# Fitting a nanobody to a GIY-YIG nuclease family protein

How does a binder cover a largely oily surface that also carries positive charge? Nonpolar side chains gain from leaving water only if their shapes fit, while charged groups need water or a partner. The target posing this problem is a GIY-YIG nuclease family protein from Actinomycetes, and the binder is a nanobody. All structures and binding effects here are predicted by computation, not measured.

Target sequence: MSRTVLPAGPVLTPPLLAGLALVGGRYLQAAYLRPLPWADRGHFDDLGVLTGIYLVTDISGRLRWLGQASRLDGLTGRLDGHDRDPGKRAVFSCVRVLHLDDLTPTEALDAVEGRCADLLGIRQSMKPRRWPLATNWLSLVA

Starting nanobody: QVQLQESGGGLVQAGGSLRLSCAASGNISDLLLMGWYRQAPGKEREFVAAILDDDLTSYADSVKGRFTISRDNAKNTVYLQMNSLKPEDTAVYYCASIVKQYWGQGTQVTVSS

Co-folded model of the target and the binder:
């Protein structure tokens, strides 16, 4: 099977990051929206972050991955999993994280990820990646 | 930090209407996602309605079609229009800044039969 080229999304501008900071609603513990070098991603273990949404950008600052982690896998476990993929490792430059409450229900976590995808406008431009629908997002996080 | 002050509560007969107001002050970003919750005696606080900016809204099923949340961004005020009130709507109503979990002091709504 041929290596899949990772699609690129938008640059994460300050207005866009401000909007992303709202998406977690009452589950938001902290928004780590300053770019952290990918090699330093273990810092989130030091901060005790298990559950959240993460955004990974390339060296030009364009979004290359939007994903979630739950307390089951742990954020750093998910990020380390990505680092084992040579294609991702070659592209991933910085990471940002929305830290959510460890008890965030699965349906709320999915809706938060999906709302992030909506705000980023990436559902078409970053295919074949797919994200959950954000149906009832506001009700789930309010 | 955010300061929230509810007003407009009171006693009303079943089938009546009441409008609650929430005057808010503080960082504008903390006021973007606002809502109303209520707590009846002996019950847990429950979600009633939320608004993001002035156009995206959500409601609890028990109030949908009867209650309307709105806001006036020029006055930093959030409203809850409550129509077709029922005795089951009797509670202390709280305004909230949802992301930061700031709460007002609450305003009592009592619906008599």
């Amino acid at each position: 099977m041929s290596r899949t080229v990772l699609p690129a999304g938008p640059v994460l501008t300050p207005p866009l990051l401000a909007g992303l900071a709202l998406v977690g609603g009452r589950y938001l513990q902290a928004a780590y929206l300053r770019p952290l070098p990918w090699a330093d991603r273990g810092h989130f273990d030091d901060l005790g972050v298990l559950t959240g949404i993460y955004l990974v950008t390339d060296i030009s600052g364009r979004l290359r991955w939007l994903g979630q982690a739950s307390r089951l896998d742990g954020l750093t476990g998910r990020l380390d999993g990505h680092d084992r993929d040579p294609g991702k490792r070659a592209v991933f430059s910085c990471v940002r994280v929305l830290h959510l409450d460890d008890l965030t229900p699965t349906e709320a976590l999915d809706a938060v990820e999906g709302r992030c995808a909506d705000l980023l406008g990436i559902r078409q431009s970053m295919k074949p990646r797919r994200w959950p629908l954000a149906t009832n997002w506001l009700s789930l996080v309010a | 930090q955010v300061q929230l002050q509810e007003s407009g509560g009171g006693l009303v007969q079943a089938g009546g209407s009441l409008r609650l107001s929430c005057a808010a002050s503080g960082n504008i970003s903390d006021l973007l996602l606002m809502g109303w919750y209520r707590q009846a005696p002996g019950k847990e606080r429950e979600f009633v309605a939320a608004i993001l900016d002035d156009d995206l809204t959500s409601y609890a099923d028990s109030v949908k079609g009867r209650f309307t949340i709105s806001r006036d961004n020029a006055k930093n005020t959030v409203y809850l229009q409550m129509n077709s009130l029922k005795p089951e709507d009797t509670a202390v109503y709280y305004c909230a800044s949802i992301v930061k979990q700031y709460w007002g002091q609450g305003t009592q709504v009592t619906v008599s039969s």

Numbering runs sequentially along each chain, not by an antibody scheme. The site includes the target's helical residues L22, R115, W137, L138 and S139 and its loop residues G25, R26, L28 and A142. The nanobody meets it with its three binding loops, CDR1 to CDR3, and part of its framework. Each variant is built on, and compared with, the best design so far, called the template.

## S to G at position 58

Problem: What does replacing S with G at position 58, in CDR2, do?

Solution: The variant ranks far higher and becomes the template. S58 packs against the target's L138 and S139, whereas glycine only grazes them, and the binder's framework F47 gains contact with S139. Removing the side chain probably lets this helix settle closer.

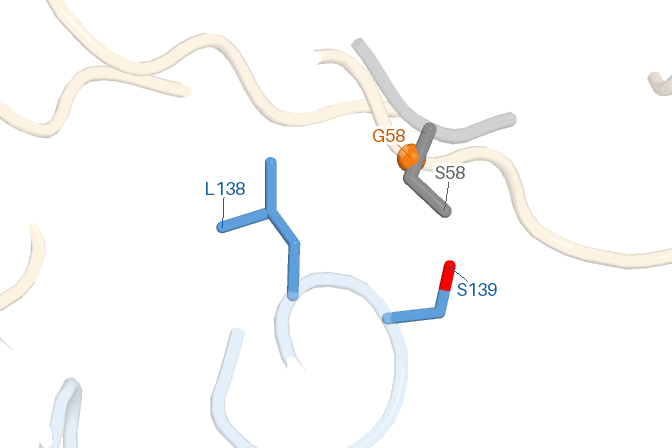
S to G at position 58 beside target L138 and S139, with the old side chain gray, the new one orange and target residues blue. These views use one predicted model apiece and draw its polar contacts as dashes; the text goes by what most predictions agree on, which may be fewer bonds.

## G to L at position 58

Problem: How does G to L at the same position fare?

Solution: The modelled interaction gets much weaker, so glycine stays. The light contact with target L138 and S139 gives way to a complex with no reliable pose. Since glycine outranks both serine and leucine, space here seems scarce.

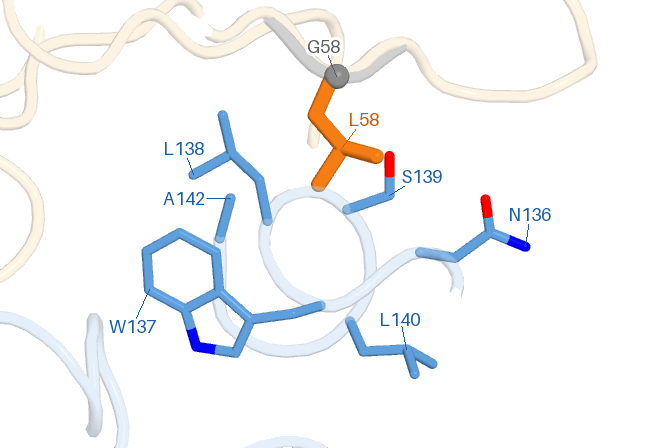
G to L at position 58, near target W137, L138 and S139.

## L to E at position 32

Problem: What follows from L to E at position 32, in CDR1?

Solution: This variant ranks far lower and is dropped. L32 rests against the target's L22, but with glutamate the binder cannot be placed confidently. A carboxylate is costly to strip of water, and a leucine neighbour probably offers nothing in return.

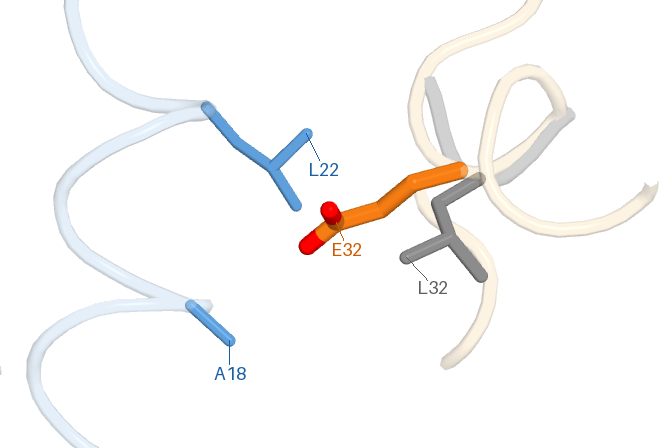
L to E at position 32, near target A18 and L22.

## V to F at position 99

Problem: What is the effect of V to F at position 99, in CDR3?

Solution: The ranking falls sharply, and valine stays. V99 sits against the target's L22 and G25, while the variant has no dependable pose. Phenylalanine is nonpolar too, so its bulk is the likely difficulty.

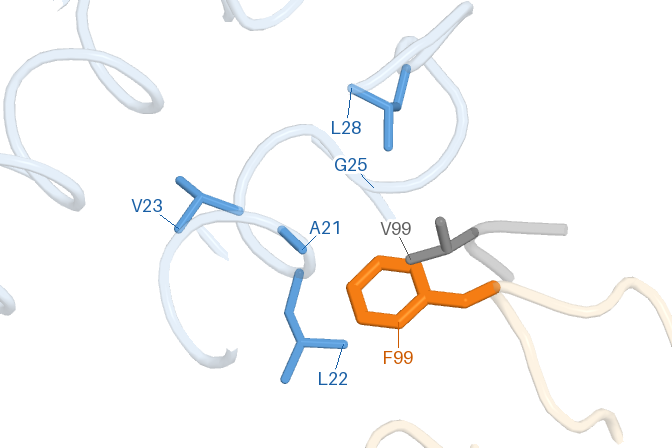
V to F at position 99, near target L22, G25 and L28.

## L to Y at position 32

Problem: How does L to Y at position 32 compare with the template?

Solution: It ranks far lower and is set aside. The binder's placement becomes uncertain once the leucine touching target L22 is replaced. Tyrosine's rigid ring and polar tip may fit this patch poorly.

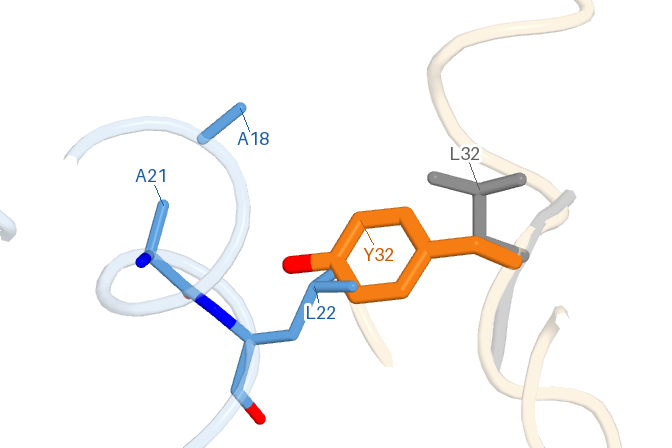
L to Y at position 32, near target A18, A21 and L22.

## L to E at position 56 and T to Q at position 57

Problem: What happens in CDR2 with L to E at position 56 and T to Q at position 57?

Solution: The modelled interaction gets stronger, and both replacements enter the template. L56 packs on the target's W137, whereas E56 forms a salt bridge, a pairing of opposite charges, with target R115. Residue 57 only brushes target L138 before and after. The salt bridge is a plausible cause, but neither replacement is tested alone.

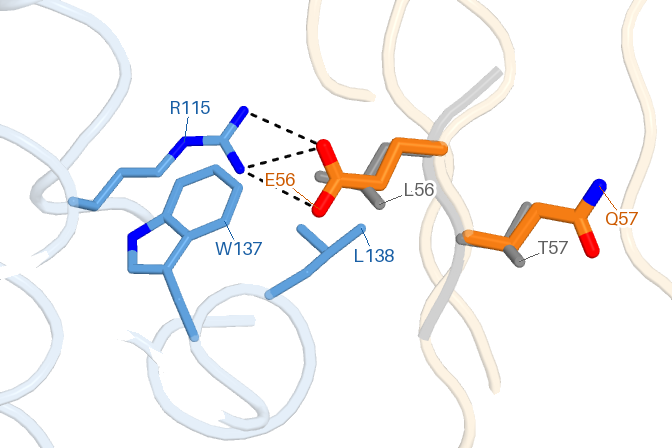
L to E at position 56 and T to Q at position 57, with target R115, W137 and L138.

## V to R at position 99

Problem: Where does V to R at position 99 rank?

Solution: Far lower, so the template stands. In the current template, V99 touches target L22, G25 and L28. Arginine keeps L28 and hydrogen-bonds to the backbone of target A21, but loses L22 and G25, and the binder's I98 also leaves G25. The new bond apparently cannot repay the lost packing.

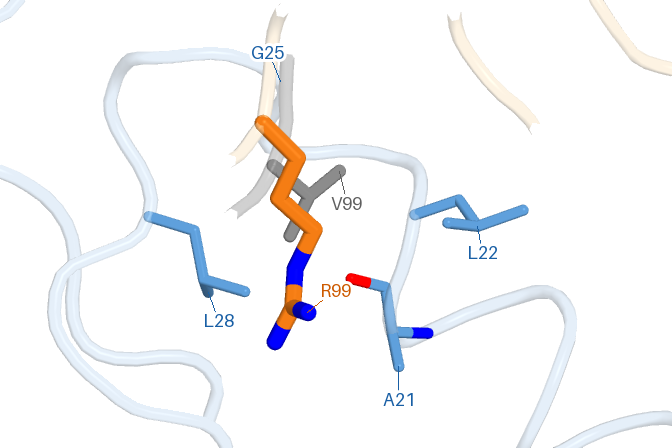
V to R at position 99, with target A21, L22, G25 and L28.

## G to K at position 58 and I to V at position 98

Problem: What comes of pairing G to K at position 58 with I to V at position 98, in CDR3?

Solution: The pair ranks much lower, and neither is kept. No trustworthy pose emerges. Lysine may crowd target L138 and S139, and valine may shorten the reach of I98 to target G25, R26 and A142. The two effects cannot be separated.

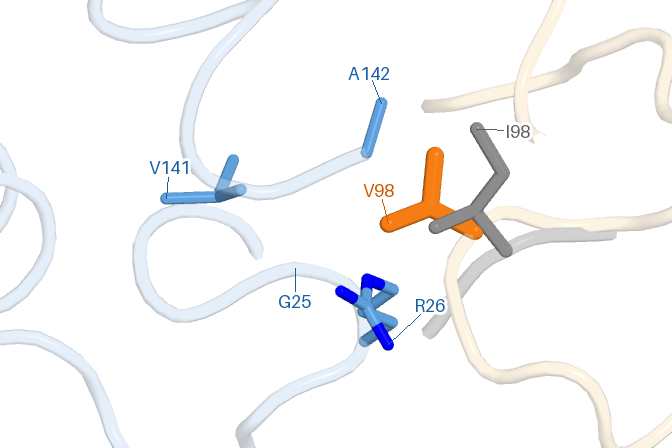
I to V at position 98, near target G25, R26 and A142.

## L to V at position 52 and I to F at position 98

Problem: How do L to V at position 52, in CDR2, and I to F at position 98 fare together?

Solution: The modelled interaction weakens greatly, and both are dropped. In the template, L52 lies against target W137 and I98 against target G25, R26 and A142, but the variant's pose is unresolved. Valine could be too short, phenylalanine too large, or both.

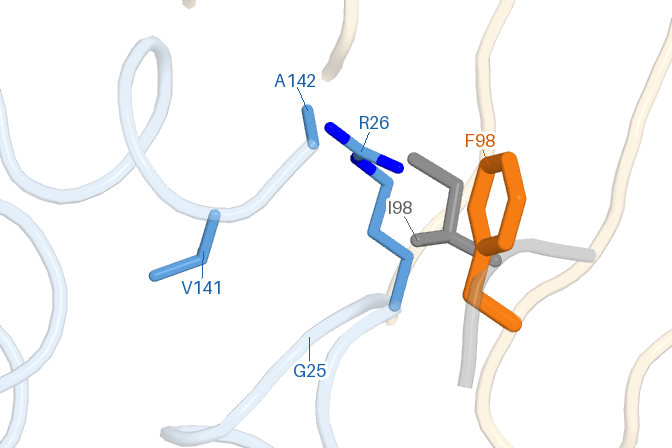
I to F at position 98, near target G25, R26 and A142.

## Q to I at position 57

Problem: What does Q to I at position 57 do?

Solution: The variant ranks far lower, so glutamine remains. Both residues make only glancing contact with target L138, and the contacts do not explain the drop.

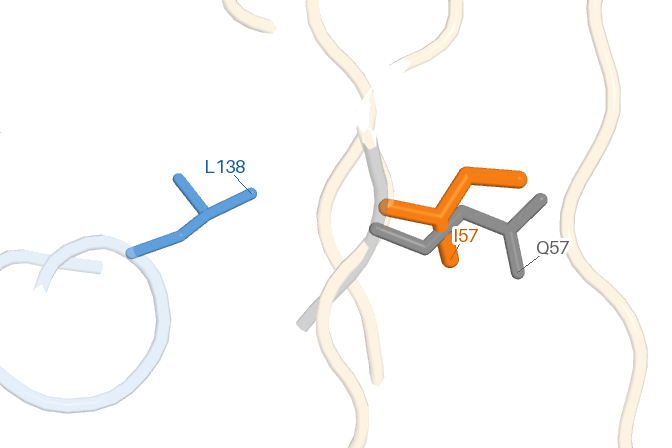
Q to I at position 57, beside target L138.

## L to A at position 32 and Y to L at position 59

Problem: What results from L to A at position 32 with Y to L at position 59, in CDR2?

Solution: Together they rank far lower and are discarded. A32 still packs on target L22, though alanine offers less surface. The backbone hydrogen bond between the binder's Y59 and target S139 dwindles to a faint contact with L59, suggesting a local shift. Either change could be responsible.

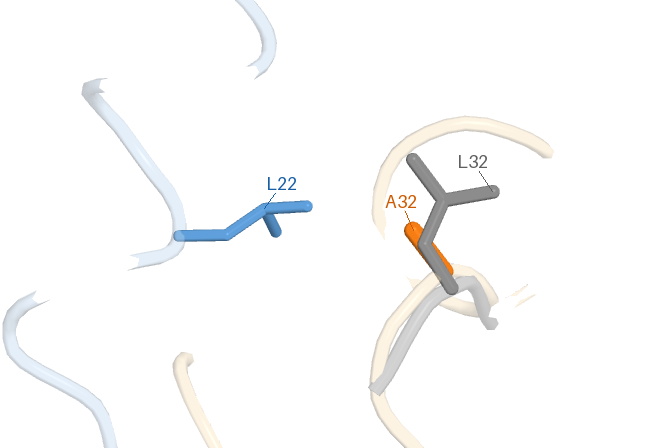
L to A at position 32, beside target L22.

## I to K at position 98

Problem: How does I to K at position 98 perform?

Solution: The modelled interaction becomes much weaker, and isoleucine stays. I98 packs on target G25, R26 and A142, while the lysine variant finds no convincing pose. It may lose the branched nonpolar fit and suffer repulsion from R26.

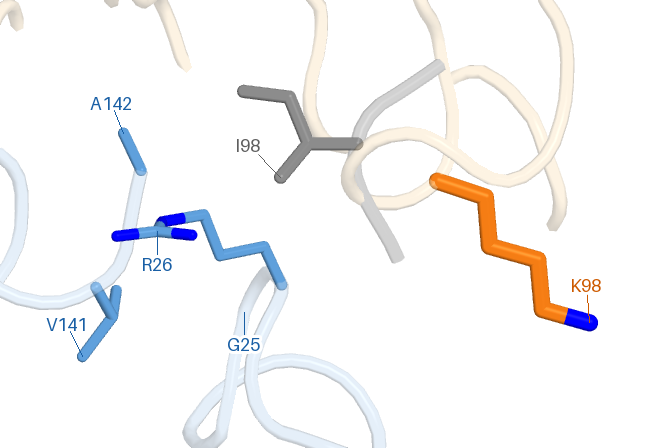
I to K at position 98, near target G25, R26 and A142.

## L to F at position 52

Problem: What about L to F at position 52?

Solution: It ranks far below the template, which is unchanged. With phenylalanine replacing the leucine against target W137, the binding position is unclear. Aromatic rings can stack, but this space may not admit a wide, rigid one.

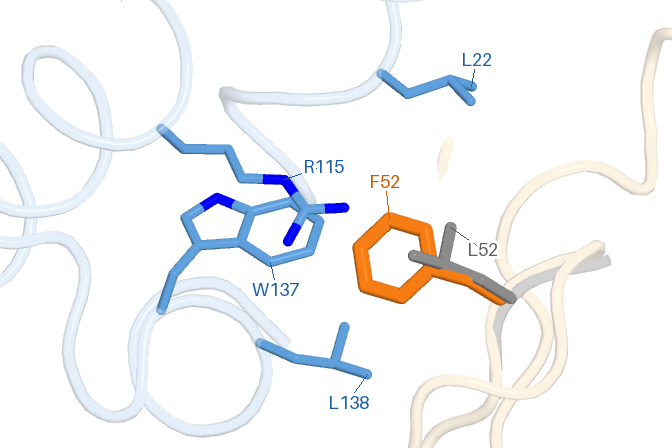
L to F at position 52, near target R115, W137 and L138.

## A to G at position 50

Problem: What is the effect of A to G at position 50, in CDR2?

Solution: The ranking drops steeply, so alanine is retained. A50 packs on target L138, which glycine hardly reaches. The binder's L33 gains packing on L138, and its Q101 on target R26, without making up the difference. Losing the methyl group probably leaves a gap or loosens the backbone.

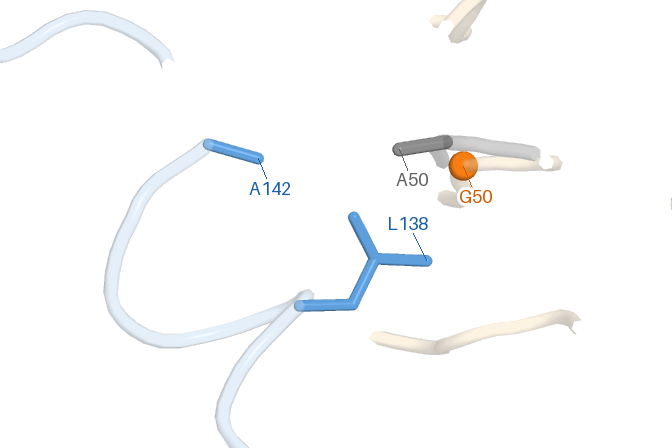
A to G at position 50, near target L138 and A142.

## L to S at position 33 and V to T at position 99

Problem: How does L to S at position 33, in CDR1, combine with V to T at position 99?

Solution: The variant ranks much lower and is not kept. In the template, L33 skims target L22, G25 and L138, and V99 packs on target L22, G25 and L28. The variant has no credible pose. Both replacements bring hydroxyl groups to a nonpolar surface, a likely cost that cannot be assigned to either alone.

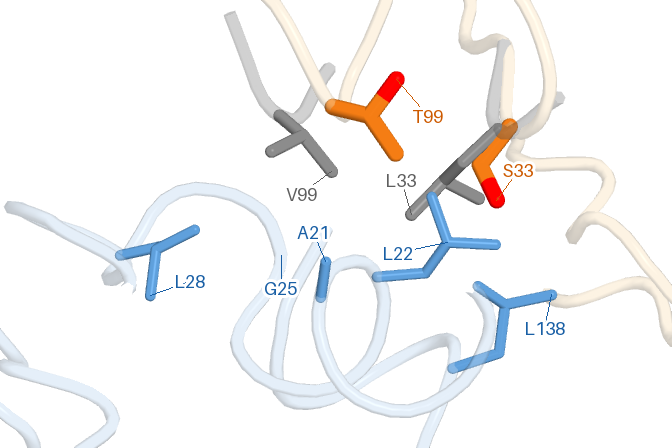
L to S at position 33 and V to T at position 99, near target L22, G25, L28 and L138.

## L to K at position 52

Problem: What follows from L to K at position 52?

Solution: The modelled interaction gets stronger, and this variant becomes the template. Like leucine, K52 packs on target W137, and the binder's L33 and E56 now do so too. Lysine's slim, flexible chain may leave them room that a ring would not. Its charge lies close to the like charge of target R115, a repulsion that E56 may offset.

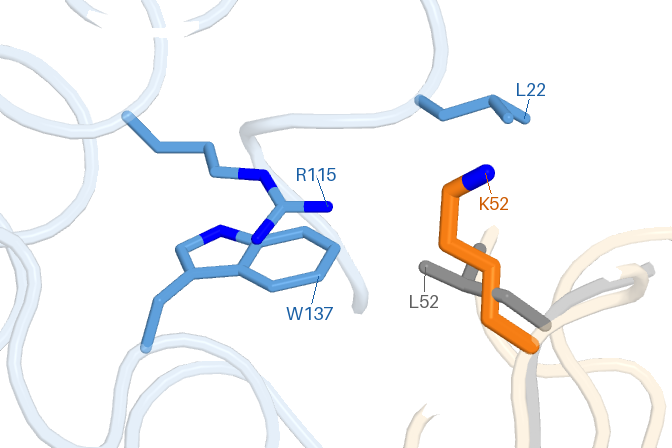
L to K at position 52, with target L22, R115 and W137.

## What this target wants from a binder

The best design carries L to K at position 52, L to E at position 56, T to Q at position 57 and S to G at position 58. It ranks far higher than the starting nanobody, and its interface is predicted with confidence.

Final nanobody: QVQLQESGGGLVQAGGSLRLSCAASGNISDLLLMGWYRQAPGKEREFVAAIKDDDEQGYADSVKGRFTISRDNAKNTVYLQMNSLKPEDTAVYYCASIVKQYWGQGTQVTVSS

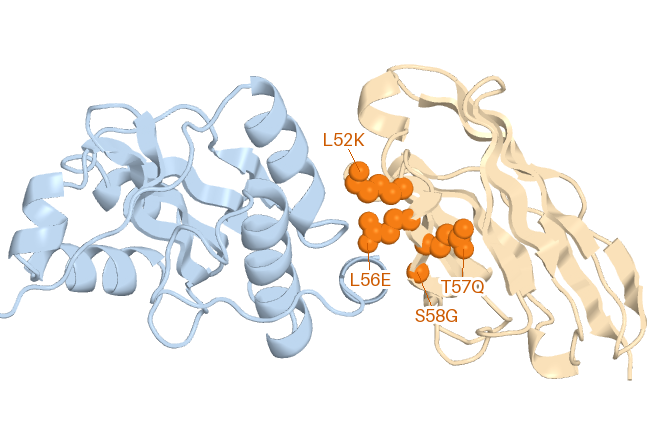
The final complex, with the target pale blue, the binder pale orange and side chains that differ from the start as orange spheres.

Against the target's L22, G25 and R26, the predictions favor compact aliphatic side chains: the binder's L32, I98 and V99. Every charged or aromatic replacement tried at these positions belongs to a variant that ranks far lower.

Along the target's W137 to S139 helix, they favor a close fit, with no side chain at binder position 58, a methyl group at 50 and a slender chain at 52, where lysine ranks best. The binder's L33 adds packing, Y59 supplies a backbone hydrogen bond, and framework Y37 and F47 cover target A142. Near target R115, the favored design offers E56 as a charge partner, alongside Q57.

The predictions argue against bulk at binder position 58, glycine at 50, a ring at 52, isoleucine at 57, and trading nonpolar packing at 99 for a hydrogen bond.